Student: What are we starting from, and how does the binder sit? Here are the sequences.

Target, small ribosomal subunit protein uS5 from Chlamydia muridarum: MTLSRNSHKEDQLEEKVLVVNRCCKVVKGGRKFSFSALILVGDRKGRLGFGFAKANELTDAIRKGGDAARKNLVSINSLEGGSIPHEVLVNHDGAELLLKPAKPGTGIVAGSRIRLILEMAGVKDIVAKSLGSNNPMNQVKAAFKALLTLSCKDDIMKRRAVIND

Starting minibinder, 63 residues: DEYTFDESREKAKELLKKIRKKKNKGEYIKEFEKIMRELEKQGNEDLAYVLFQMFLTFFLQNQ

Modelled complex:
């Protein structure tokens, strides 16, 4: 039991589809459609994961993507107070994402895909701007990078405070 | 060419109505896949493309 919890809805993870694509593959006797799915999971409490899968049936692609997402959960531990501690700008393969802290009551100001990611992470008040590629996979990776970078910068700032003593 | 793009859009709207009459998410997906397999057998790529785009919009908005 990696990240599953103890109830029948056990891990309290919500699952959302971020994007589905249709693919053609060559098989004996011609072409067949297959599907890919990019799946997001999160508990709205700082646990977040994503997974990508392909399958001949859409139902299977979604299930496999969700399984992959659950195996790759990360914890975003810099989200105290419902927002982020400082602004961050990241780039991943052309997808640029700027996250800014916001006051309580602001809500999530973001495009729909980024909004869903932030909601599933448990962010309540934030401003996000997508400043580049709209490629779904790269946007998801940029969002995860941004959220994880916030934890890393906090560690660096604590280390710098010690050094300055 | 069995359809123009405008004819494909109108047919896709009809097919999406059929999908939307289903009771839940699992049933939407099953009906969508059934229709896509029929279009695959027909080789009707234009209709398959348009229906896929319309279904995806509907599905993502209603999950």
């Amino acid at each position: 039991m990696t990240l599953s919890r103890n109830s029948h809805k056990e891990d309290q993870l919500e699952e959302k589809v971020l994007v589905v694509n249709r693919c053609c593959k060559v098989v004996k006797g011609g072409r067949k459609f297959s599907f890919s799915a990019l799946i997001l999971v999160g508990d709205r409490k700082g646990r977040l994961g994503f997974g990508f899968a392909k399958a001949n049936e859409l139902t299977d692609a979604i299930r496999k993507g969700g399984d992959a997402a659950r195996k790759n959960l990360v914890s975003i531990n810099s989200l105290e107070g419902g927002s982020i501690p400082h602004e961050v700008l990241v780039n991943h393969d052309g997808a640029e994402l700027l996250l800014k802290p916001a006051k309580p009551g602001t809500g999530i100001v973001a495009g729909s895909r980024i909004r869903l990611i932030l909601e599933m992470a448990g962010v309540k008040d934030i401003v996000a701007k997508s400043l580049g590629s709209n490629n779904p996979m790269n946007q998801v990776k940029a969002a995860f990078k941004a959220l994880l970078t916030l934890s890393c910068k906090d560690d660096i700032m604590k280390r710098r405070a010690v050094i300055n003593d | 060419d069995e359809y123009t793009f405008d004819e494909s859009r109108e047919k896709a709207k009809e097919l999406l109505k059929k999908i939307r009459k289903k009771k839940n998410k699992g049933e939407y997906i099953k009906e969508f896949e059934k229709i896509m397999r029929e279009l695959e057998k027909q080789g009707n790529e234009d209709l398959a493309y348009v229906l896929f785009q319309m279904f995806l919009t509907f599905f993502l908005q209603n999950q």

Tutor: All the structures and binding effects here are predictions, not measurements. The binder docks through helices 2 and 3. Its I29, F32 and E33 meet the target helix around L58, while its M36, E40 and A48 surround F33 on a target strand. Binder E45 forms a salt bridge with target R22, and binder F52, L56, F59, L60 and Q63 follow the target from R22 back to K16. Each variant is built on the best design so far, the template.

Student: So if I introduce Y49W+Q63W, does binding go down?

Tutor: Yes, predicted binding drops sharply. Binder Y49 only grazes target R22, but Q63, in the terminal loop, rests against target K16 and V17 and hydrogen-bonds to both. With the two bulky tryptophans, no reliable pose emerges, and neither mutation can be blamed alone.

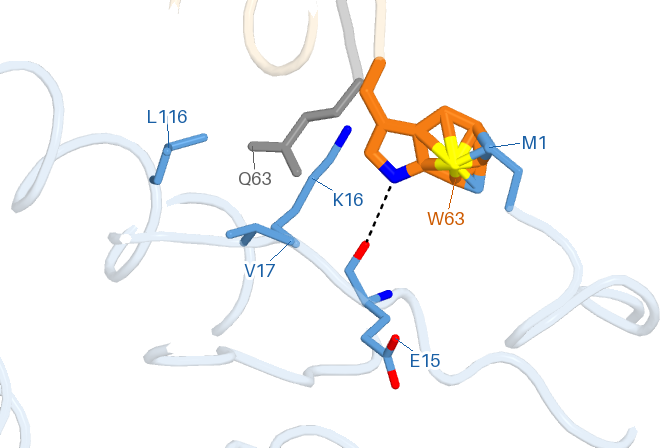
Q63W near target E15, K16 and V17, with the old side chain gray, the new one orange and target residues blue. Only one of the repeated predictions is pictured each time, with dashes for its possible hydrogen bonds; the text goes by what most predictions agree on, which may be fewer bonds.

Student: What would you expect from A48Y?

Tutor: Expect much weaker binding. Binder A48, on helix 3, lies against target F33. Tyrosine leaves the docking uncertain, plausibly because its ring cannot fit where a methyl group sits.

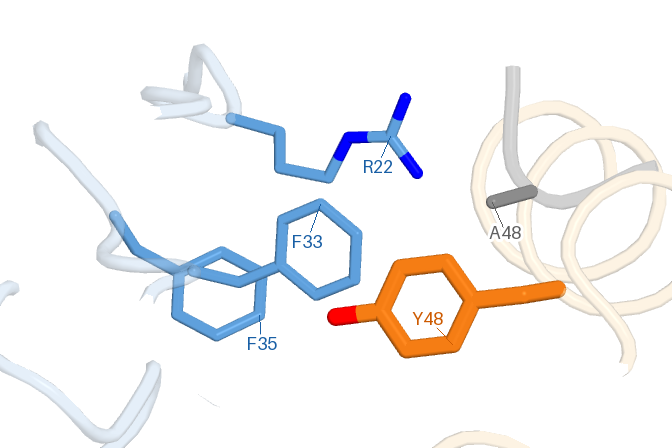
A48Y with target R22, F33 and F35.

Student: If the binder carried E40V+E45M, would binding get stronger?

Tutor: No, it is predicted to weaken greatly. Binder E40 hydrogen-bonds to the backbone of target F33, and binder E45 pairs with target R22. Hydrophobic side chains can do neither, and no dependable pose remains. The two effects cannot be separated here.

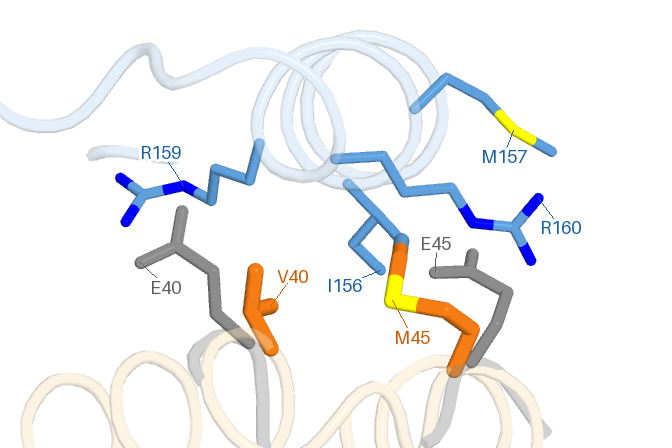
E40V+E45M, with the old binder overlaid on the new pose near target I156, M157, R159 and R160.

Student: Does A48V make the binder less effective?

Tutor: Yes, slightly, in the prediction. Where alanine sits snugly on target F33, valine only brushes it and target R22. Binder M36 loses its contact with that ring too. Taken with the tyrosine result, this suggests little spare room.

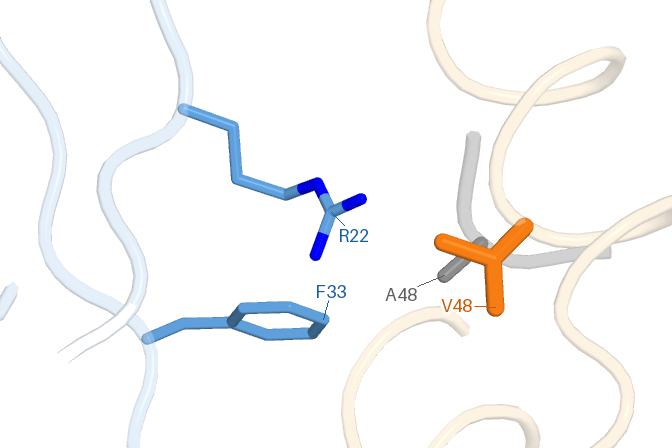
A48V with target R22 and F33.

Student: Is E40F expected to increase affinity?

Tutor: No, a large decrease is expected. Binder E40, on helix 2, leans on target K32 and F33 as well as making its hydrogen bond. Phenylalanine's side chain cannot make that bond, which may be why no convincing pose appears.

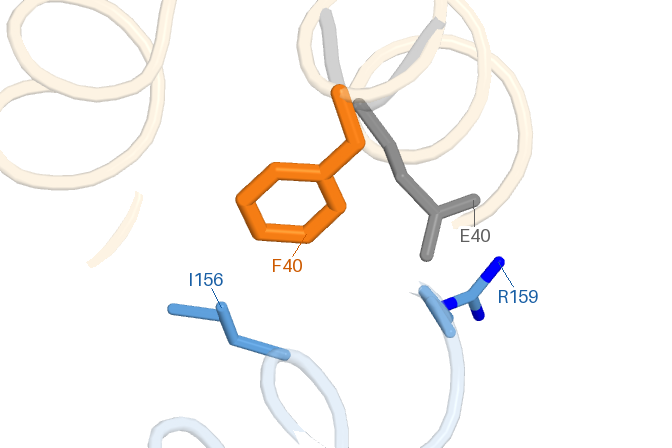
E40F, with the old binder overlaid on the new pose near target I156 and R159.

Student: Quick question: does E33D make it bind better?

Tutor: Yes, predicted binding rises greatly. On helix 2, aspartate keeps glutamate's hydrogen bonds to the backbone of target L58 and T59 and adds another to T59. The shorter side chain probably seats its carboxylate better at the start of that helix, although the target's negative E57 remains close. Binder M36 also reaches target F35, and binder R37 trades two bonds to the target backbone for a salt bridge with E57. This becomes the template.

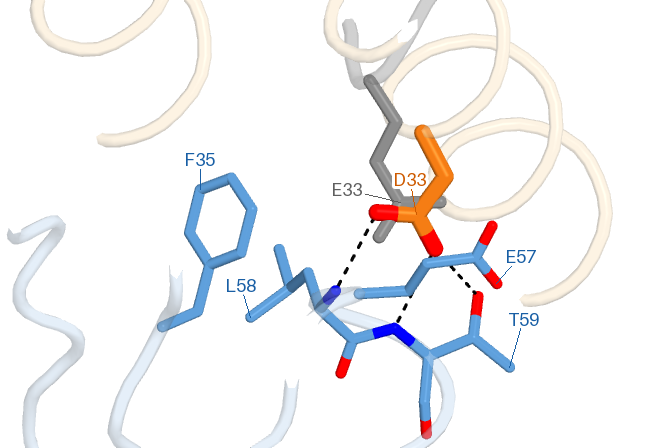
E33D with target F35, E57, L58 and T59.

Student: If I introduce E45Y+Y49E, does binding go down?

Tutor: No, it is predicted to rise slightly. The salt bridge to target R22 moves one turn along helix 3, from binder E45 to E49, which also lies against the arginine that Y49 hardly reached. The new Y45 contacts target R31 and F33 and hydrogen-bonds to the R31 backbone. Both mutations join the template, though this variant cannot divide the credit.

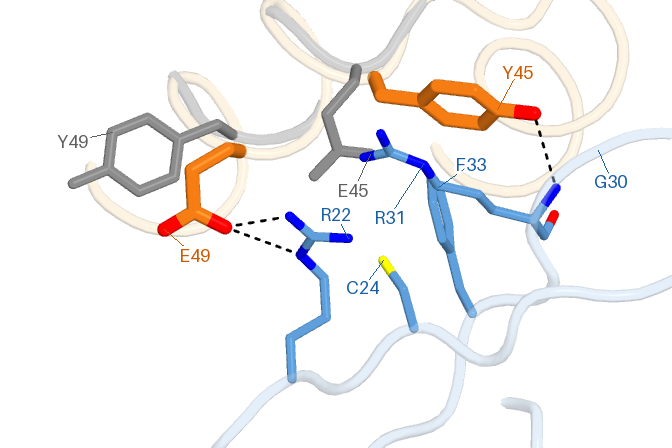
E45Y+Y49E with target R22, C24, R31 and F33.

Student: What would you expect from Q63E?

Tutor: Expect weaker binding. Glutamate retains the hydrogen bonds with target K16 and V17 but stops packing against K16, and binder L60 loses V17. An acid near lysine looks attractive, yet no salt bridge forms there. Looser packing may explain the loss.

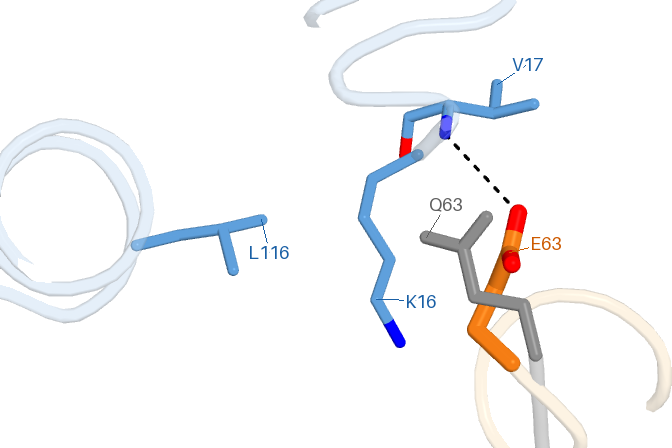
Q63E with target K16, V17 and L116.

Student: If the binder carried E40W, would binding get stronger?

Tutor: No, modelled binding weakens. Tryptophan spreads over target C24, R31, K32 and F33, but its hydrogen bond goes to the backbone of R31 instead of F33. Binder Y45 meanwhile loses its own bond to R31 and its contact with F33. The extra surface apparently does not repay those losses.

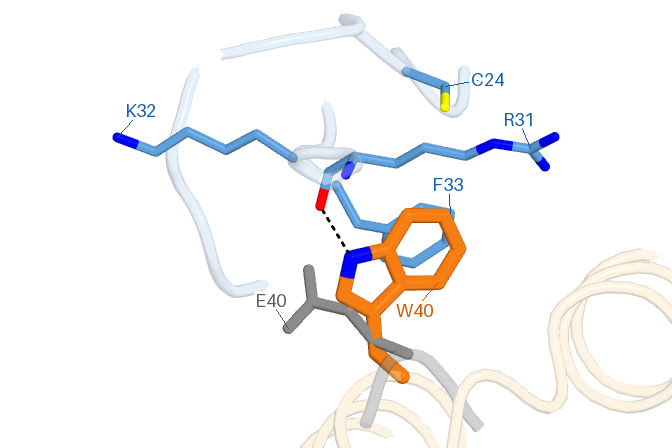
E40W with target C24, R31, K32 and F33.

Student: Does K25M make the binder less effective?

Tutor: No, it is predicted to be slightly more effective. Binder K25, on helix 2, only skims target E15, and methionine has no lasting target contact, so the contacts do not explain the gain. K25M joins the template.

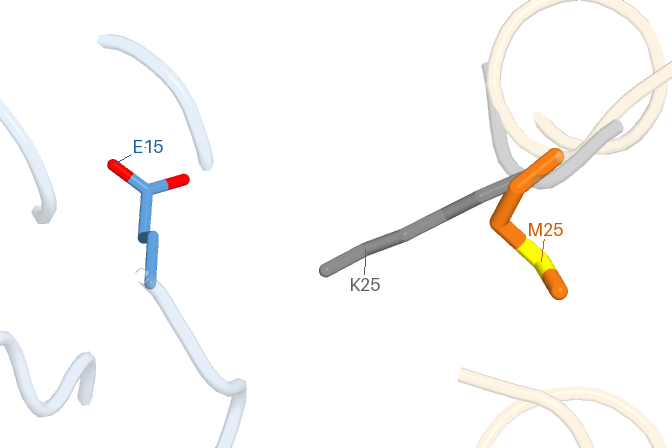
K25M with target E15.

Student: Is Y45E expected to increase affinity?

Tutor: No, little change is expected. Restoring glutamate gives up tyrosine's contacts with target R31 and F33 for a salt bridge to target R22 and contact with C24. This hints that binder E49 mattered more in the earlier pair. The template keeps Y45.

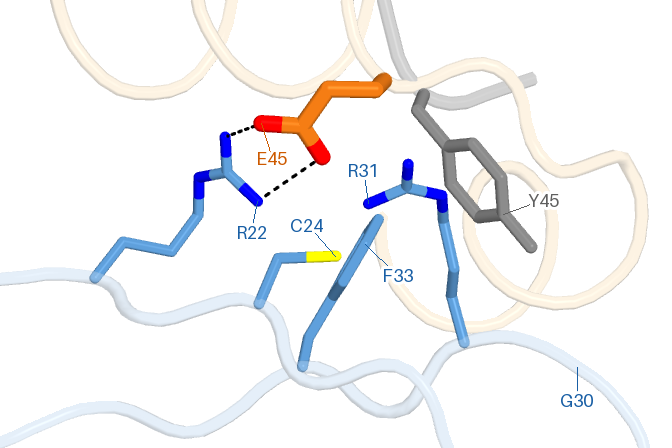
Y45E with target R22, C24, R31 and F33.

Student: Does D1G make it bind better?

Tutor: No, computed binding stays about the same. Neither residue holds a target contact from the binder's opening loop, so the template keeps D1.

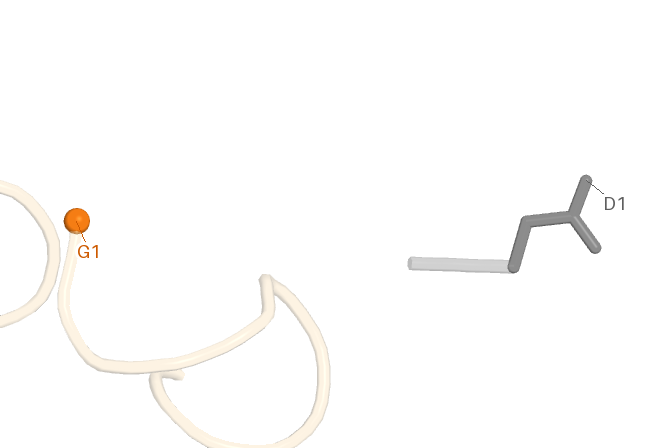
D1G, with the old binder overlaid on the new pose and no target residue near enough to draw.

Student: So if I introduce R37L, does binding go down?

Tutor: No, it holds steady in the prediction. In this template, binder R37 no longer pairs with target E57. It hydrogen-bonds to the backbone of target N56 but sits near the target's positive K32. Leucine makes no steady contact, so losing the bond and relieving the repulsion may cancel. R37 stays.

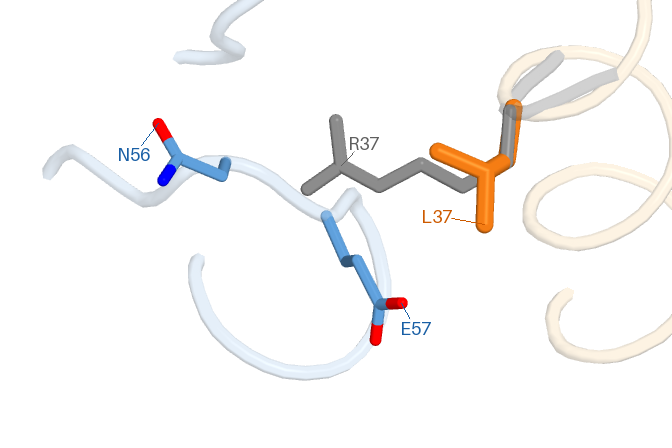
R37L with target N56 and E57.

Student: What would you expect from F52H?

Tutor: Expect weaker binding. Binder F52, on helix 3, covers target V20, N21, R22 and F35, while histidine keeps only the last two. The smaller, more polar ring seems a poorer cover for this partly hydrophobic patch.

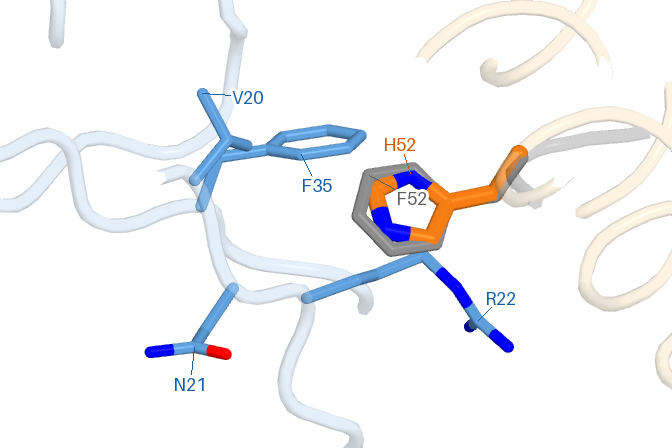
F52H with target V20, N21, R22 and F35.

Student: If the binder carried E40Y, would binding get stronger?

Tutor: No, it is predicted to weaken. Tyrosine hydrogen-bonds to target R22 and touches C24, R31 and F33, but loses glutamate's bond to the F33 backbone. Binder Y45 and A48 also lose contact with that ring. No replacement at position 40 shows that backbone bond, which suggests it matters.

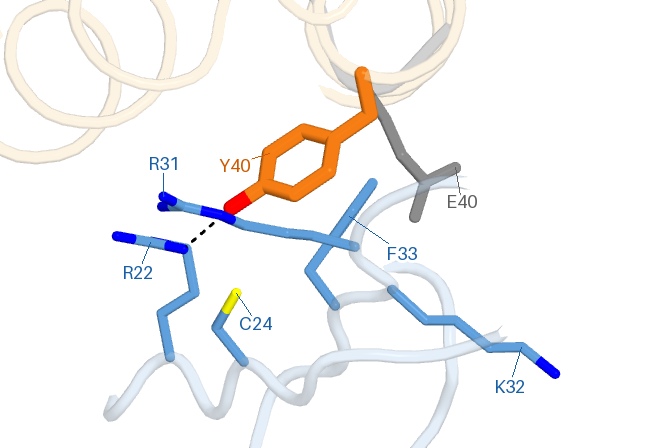
E40Y with target R22, C24, R31, K32 and F33.

Student: Which design comes out best?

Tutor: The one carrying K25M+E33D+E45Y+Y49E. Its interface is modelled confidently and its predicted binding is far better than at the start, with E33D the largest step.

Its sequence: DEYTFDESREKAKELLKKIRKKKNMGEYIKEFDKIMRELEKQGNYDLAEVLFQMFLTFFLQNQ

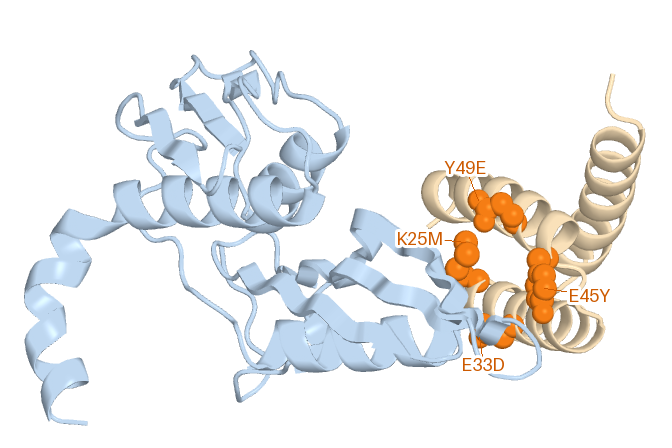
The final complex, with the target pale blue, the binder pale orange and the mutated side chains as orange spheres.

Student: So what does this target want from a binder?

Tutor: The predictions favor two acids that hydrogen-bond to the target backbone: a short aspartate at binder position 33 for target L58 and T59, and glutamate at 40 for target F33. They favor a small alanine at 48 against that same ring, phenylalanine at 52 across target V20 and F35, and glutamine over glutamate at 63. Glutamate at 49 appears to suit target R22, and with it present, position 45 accepts tyrosine or glutamate.

The binder's hydrophobic I29, F32, M36, L56, F59 and L60 complete the modelled interface, though no variant probes them. The predictions argue against aromatics at 40, extra bulk at 48 and histidine at 52, and against buying more contact surface at the cost of a well-placed hydrogen bond.